Mutating a minibinder against an AraC/XylS-type helix-turn-helix protein from Niastella

The starting design was a 66-residue helical minibinder, modelled against an HTH AraC/XylS-type domain-containing protein from Niastella. All structures and binding outcomes here were computed, and none has experimental support.

Target sequence: MNKDEPQPEADSANVDLIRSRLNNFMLQQQPFLKPHYKLKDLAEDLQMPLHQLSAFLNKRLGMHFTDYLNQFRIKYCEDLIKNEKPGKINMKDLVAKCGFHNRNTFTTAFKKFTGKTPSDYVRNRLYM

Starting binder: EEEEEERFREMLRYARRFLKEQGLEENFPVLERKLRKHPPRSFIQFEVAAVWFVRKIRKERERRRQ

Co-folded model of the target and the binder:
Amino acid sequence: MNKDEPQPEADSANVDLIRSRLNNFMLQQQPFLKPHYKLKDLAEDLQMPLHQLSAFLNKRLGMHFTDYLNQFRIKYCEDLIKNEKPGKINMKDLVAKCGFHNRNTFTTAFKKFTGKTPSDYVRNRLYM
Amino acid sequence: EEEEEERFREMLRYARRFLKEQGLEENFPVLERKLRKHPPRSFIQFEVAAVWFVRKIRKERERRRQ
């Protein structure tokens, strides 16, 4: 077989290359902290066709862009909570600092990815 | 089950490659130990953990320079 033809391992390596470009961009630029950051903006920033990026998220990660973005936002939020004194945590500031527009969206995402409400998460930290 | 272990090995292969791309492959044993102690529930949570691991190391290196 001609070595120039794609192999199953090469297809997997291409998927991993896209994944690494995304993860490196999330690492370097933290675009998830921007409250109006859309899939179109990510596609532009990565210089990737919009439908290619959308297909990757849906087919390879099995999730919509908002859920993908919120994974990073909630991880960032957990980190802020971990590094701050419990009595100093202001939920309104936390919502804004993590790229969320409103508290309901924040609470829903936080519960989805951590299994706890933000209030419960902060309270449990006190007893650790 | 064999499927869960194979999926976890796939996640580890990705994490090692990502660290290598960041110049941190020698740190992979530390990351692997953390991931085995607290296994992520999904591939995306695994990816987020790898990203945060690199971020943490880079922040520590920046502190030492200052």

The binder sat on the target through two helices. From helix 1, Tyr14, Arg17, Phe18, Glu21 and Gln22 met a polar stretch of the target running from Asp16 to Asn24. Helix 3 laid Ile44, Val48, Val51, Trp52 and Val54 across a largely hydrophobic surface that included target Leu27, Phe32, Met63, Tyr68, Phe72 and Tyr76. On the same helix, Glu47 and Arg55 paired with target Arg19 and Asp79, respectively. Each step was compared with the baseline, the best design up to that point.

Step 1. Glu47→Asp shortened a helix 3 residue that formed a salt bridge with target Arg19 and a hydrogen bond with Asn23. In terms of predicted binding, it was an improvement, and it became the baseline. Asp47 kept both interactions and also lay against Asn23, while binder Tyr14 gained a hydrogen bond to the backbone of target Ser20 and binder Phe43 reached target Arg60. Offering the same charge on a shorter side chain probably let the surfaces fit more snugly.

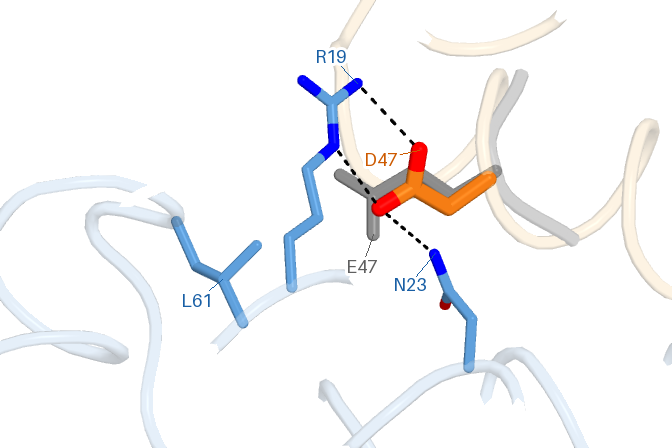
Glu47→Asp with target Arg19, Asn23 and Leu61, showing the old side chain in gray, the new in orange and target residues in blue. Here and below, any dashes link polar atoms that lie close in one sampled model; only those that persist from model to model count as bonds in the text.

Step 2. Val54→Ala trimmed a helix 3 side chain resting on target Leu27. The change seemed to hurt predicted binding and was dropped. Ala54 still met Leu27, and binder Arg58 gained a hydrogen bond to target Gln28, but binder Phe43 left target Arg60. A lone methyl group likely covered the leucine less well than valine had.

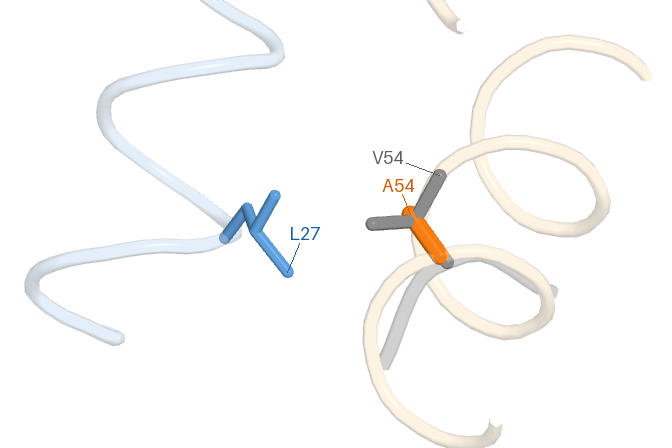
Val54→Ala beside target Leu27.

Step 3. Phe43→Pro replaced an aromatic ring at the start of helix 3 that leaned on target Arg60 and Leu61. Introducing it left predicted affinity about unchanged, and the baseline stood. Pro43 only grazed target Arg19 and Leu61, suggesting that the ring contributed little. Proline is also usually tolerated in a helix's first turn.

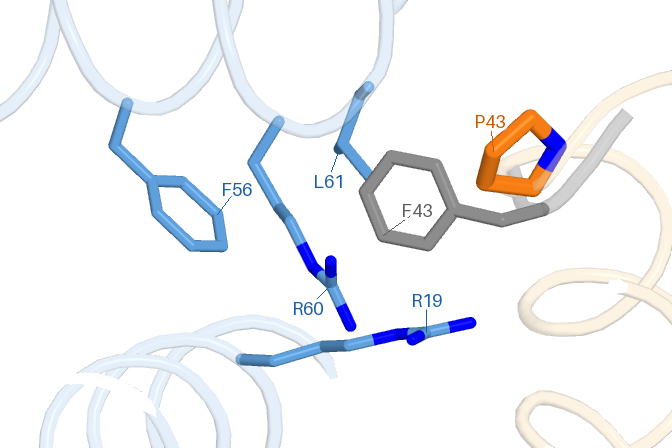
Phe43→Pro with target Arg19, Phe56, Arg60 and Leu61.

Step 4. Ile44→Met altered a helix 3 residue nestled among target Leu61, Met63, Tyr68, Gln71 and Phe72. For modelled binding this was a setback, so isoleucine stayed. Met44 reached target Phe113 but lost Leu61 and Phe72. The pocket may suit a compact, branched side chain better than a long, flexible one.

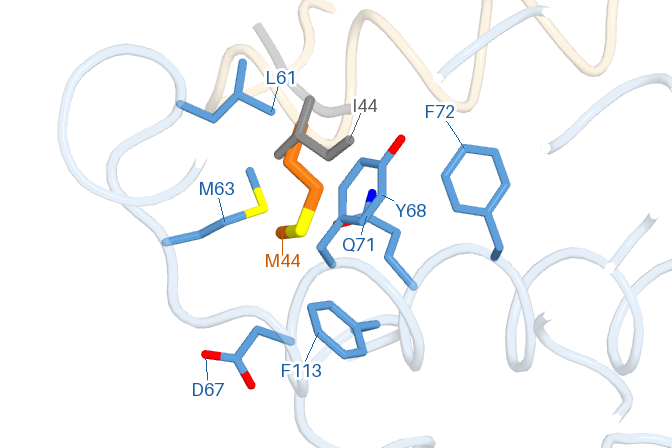
Ile44→Met among target Leu61, Met63, Tyr68, Gln71, Phe72 and Phe113.

Step 5. Trp52→Phe reduced a helix 3 aromatic lying against target Phe32, Lys75 and Tyr76. The change appeared to help predicted binding and was carried forward. Phe52 kept those neighbors and added target Phe72. The smaller ring probably settled more fully into this aromatic patch.

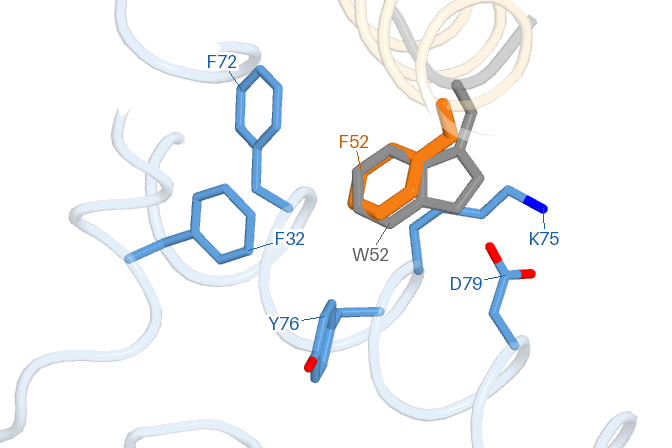
Trp52→Phe with target Phe32, Phe72, Lys75, Tyr76 and Asp79.

Step 6. Phe43→Pro was tried on the new baseline, where the ring contacted target Arg19 and Leu61. Computed affinity stayed about level, and the mutation was not adopted. Pro43 merely brushed Arg19, while binder Phe18 picked up target Asn24. The ring again looked dispensable.

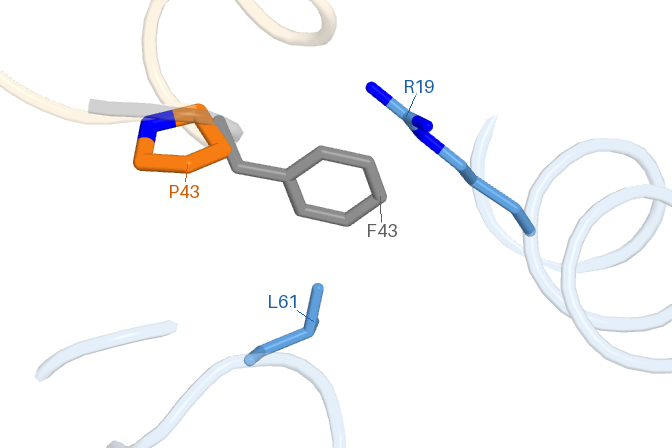
Phe43→Pro near target Arg19 and Leu61.

Step 7. Phe43→Pro/Ile44→Val/Gln45→Glu rewrote the start of helix 3. Phe43 had contacted target Arg19 and Leu61, Ile44 had sat against Met63, Tyr68 and Gln71, and Gln45 had skimmed Gln71. In terms of predicted binding, the set was a gain, and all three mutations entered the baseline. Pro43 and Val44 both met Leu61, Val44 kept isoleucine's partners, and Glu45 stayed at the fringe of Gln71, which binder Val48 now also contacted. Smaller side chains may have let the helix seat better. Proline alone had been neutral, but no single mutation could be credited.

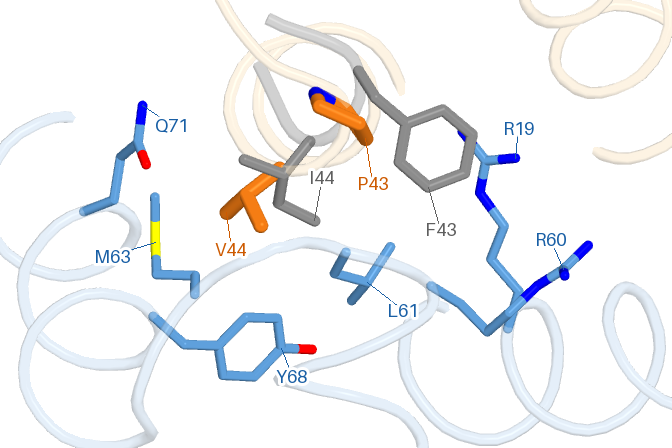
Ile44→Val and Phe43→Pro with target Arg19, Arg60, Leu61, Met63, Tyr68 and Gln71.

Step 8. Val30→Glu put a charge on helix 2, where valine had no lasting contact with the target. The change seemed to do nothing for predicted binding and was set aside. Glu30 likewise stayed clear of the interface.

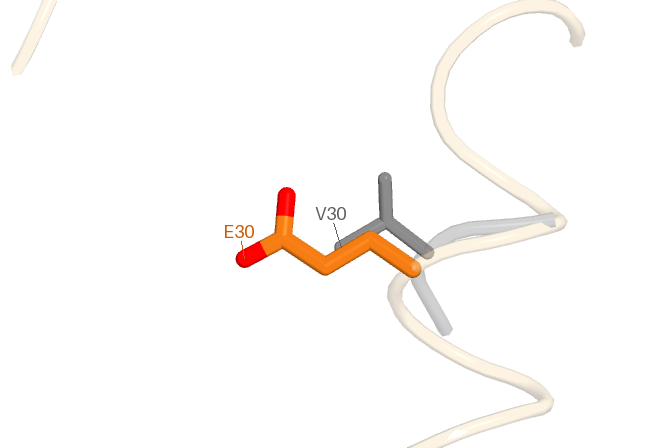
Val30→Glu, with no target residue near enough to be drawn.

Step 9. Arg58→Gln removed a charge late in helix 3 that lightly touched target Leu27 and Gln28. Introducing it left expected affinity much the same, so arginine remained. Gln58 grazed only Leu27, while binder Tyr14 and Phe18 gained contacts with target Ser20 and Asn24, respectively. The charge appeared unimportant at this edge.

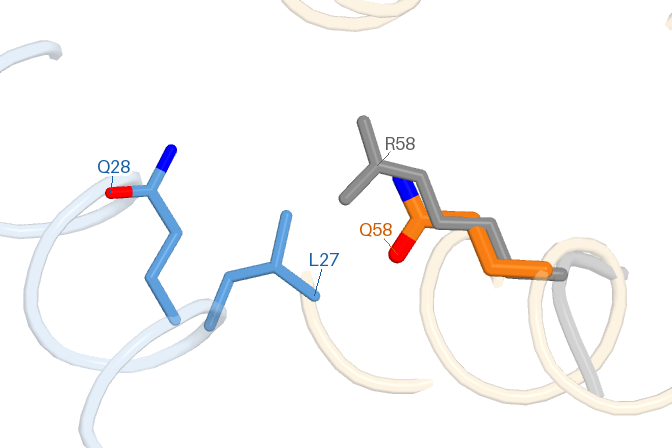
Arg58→Gln beside target Leu27 and Gln28.

Step 10. Arg58→Met placed a hydrophobic side chain at the same spot beside target Leu27 and Gln28. Predicted binding neither gained nor lost, and the baseline held. Met58 made firmer contact with Leu27, but this peripheral position was perhaps too exposed for that to matter.

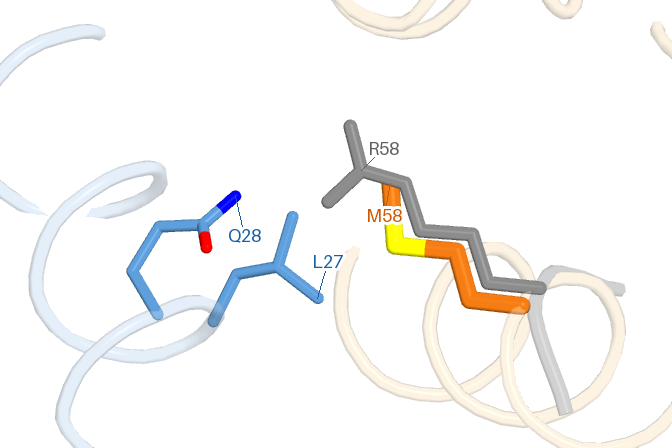
Arg58→Met beside target Leu27 and Gln28.

Step 11. Ser42→Asn changed the loop residue just before helix 3, which skirted target Met63 and Gln71. It appeared to have little effect on modelled binding and was not kept. Asn42 made the same faint contacts, and either small polar residue could plausibly cap the helix.

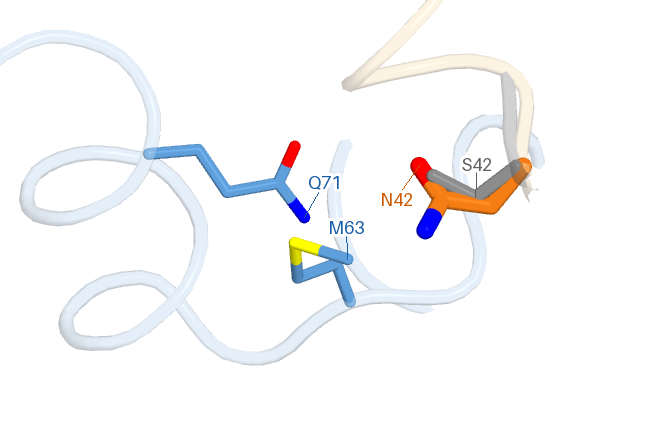
Ser42→Asn near target Met63 and Gln71.

Step 12. Arg41→Lys altered the neighboring loop residue, which had no stable partner on the target. Introducing it left predicted affinity essentially unchanged, and the baseline stood. Lys41 preserved the charge and also found no partner.

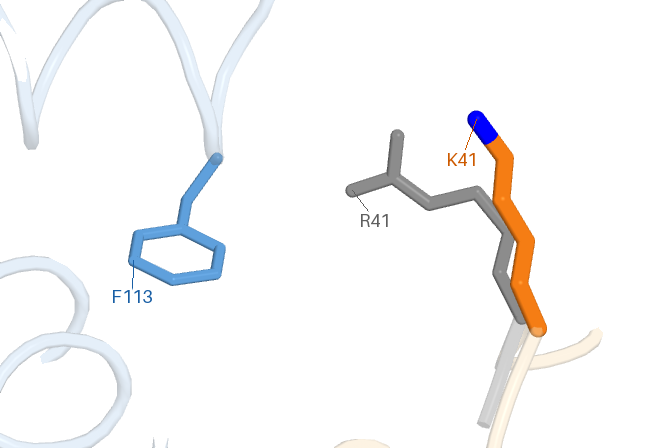
Arg41→Lys with target Phe113 nearby.

Step 13. Arg55→Lys changed a helix 3 residue that by now rested on target Tyr76, without its initial salt bridge to Asp79. In terms of computed binding, it was a draw, and arginine was retained. Lys55 had only glancing contact with target Leu27, Gln30 and Tyr76, so arginine's closer fit to the tyrosine was probably worth little.

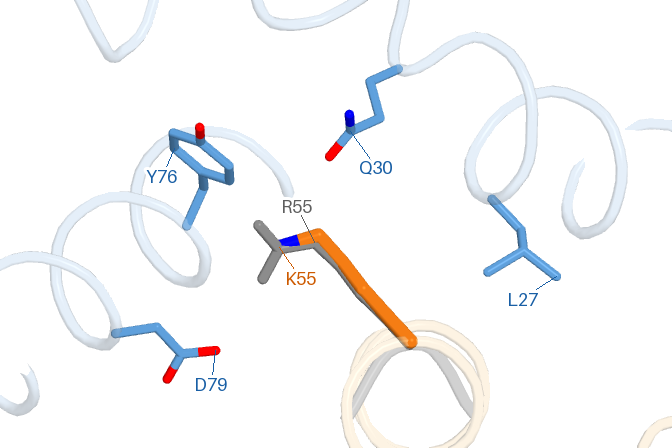
Arg55→Lys with target Leu27, Gln30, Tyr76 and Asp79.

Step 14. Met11→Ala/Arg17→Lys/Arg41→Leu combined two helix 1 mutations with one in the loop. Met11 had brushed target Arg19, Arg17 had formed a salt bridge with target Asp16, and Arg41 had been out of contact. Together they seemed to make no difference to predicted binding, and none was kept. Lys17 lay against Asp16 and preserved the bridge, while Ala11 and Leu41 did not engage the target. The one substantial interaction had survived, which likely explained the result.

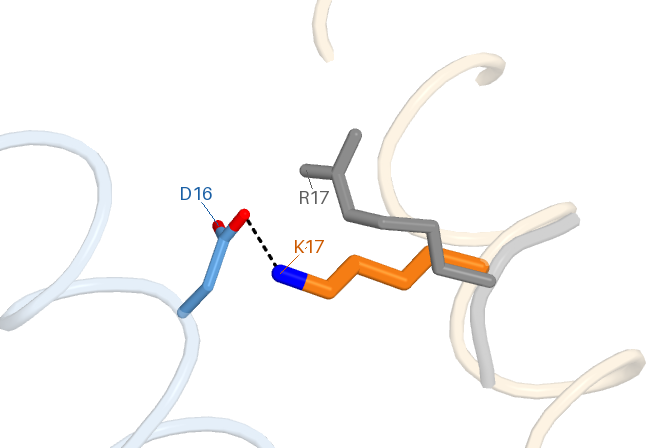
Arg17→Lys beside target Asp16.

Step 15. Ile57→Val shortened a helix 3 residue with no persistent target contact. Introducing it left modelled affinity about where it was, and isoleucine stayed. Val57 also remained outside the interface.

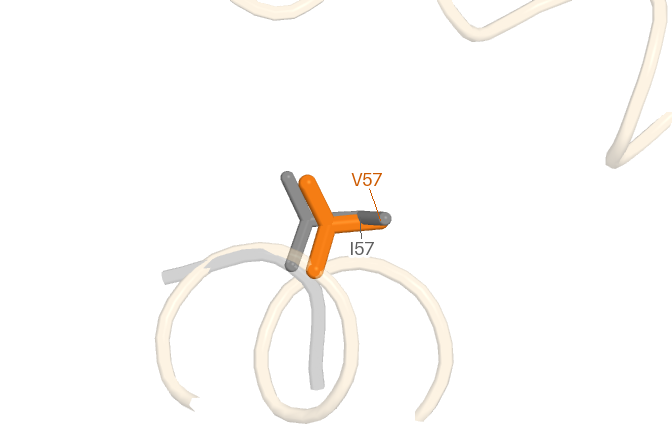
Ile57→Val, with no target residue within drawing range.

Step 16. Phe46→Ile replaced a helix 3 ring that did not engage the target. For predicted binding it was neither gain nor loss, and the baseline held. Ile46 grazed target Arg19 and the backbone of binder Pro43 gained a hydrogen bond to that arginine, while binder Tyr14 slipped off target Asp16. These shifts may have been too minor to matter.

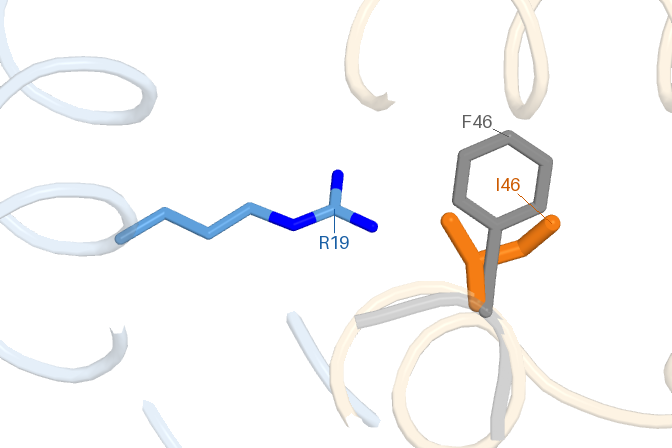
Phe46→Ile near target Arg19.

Step 17. Glu45→Tyr exchanged an acid for an aromatic early in helix 3, at the fringe of target Gln71. The change seemed to hurt predicted binding and was rejected. Tyr45 touched Gln71 just as lightly. Binder Tyr14 lost target Asp16, but that had also happened harmlessly in step 16, so the contacts did not explain the decline. Glutamate may have helped stabilize the helix's positive N-terminal end.

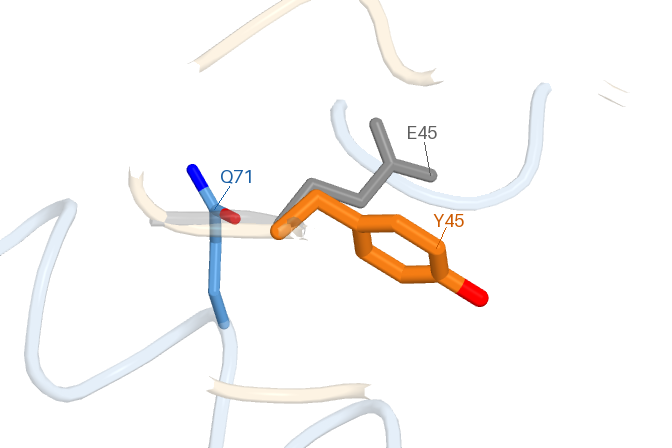
Glu45→Tyr near target Gln71.

The best design overall was that of step 7, carrying Phe43→Pro/Ile44→Val/Gln45→Glu/Glu47→Asp/Trp52→Phe. It was predicted to bind far better than the start, with a confidently modelled interface.

Final binder: EEEEEERFREMLRYARRFLKEQGLEENFPVLERKLRKHPPRSPVEFDVAAVFFVRKIRKERERRRQ

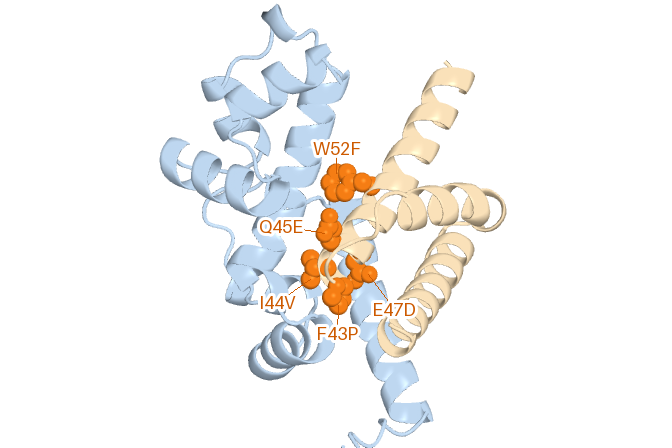
The final complex, with the target in pale blue, the binder in pale orange and side chains that differ from the start as orange spheres.

For this target, the predictions favored a helix 3 with modestly sized, well-fitting side chains. They preferred aspartate to glutamate at binder position 47, facing target Arg19 and Asn23, and phenylalanine to tryptophan at 52, against target Phe32, Phe72, Lys75 and Tyr76. Position 44 suited a compact, branched residue among target Leu61, Met63, Tyr68 and Gln71, with valine favored in the company of Pro43 and Glu45. Position 54 needed valine's bulk over target Leu27.

Binder Val48 and Val51 completed the hydrophobic face, and Tyr14, Phe18 and Gln22 met the target's polar helix, though none of these was varied. Either arginine or lysine at 17 paired with target Asp16. Mutations at peripheral or non-contacting positions mostly changed little. The substitutions to avoid, according to the predictions, were methionine at 44, tyrosine at 45 and alanine at 54.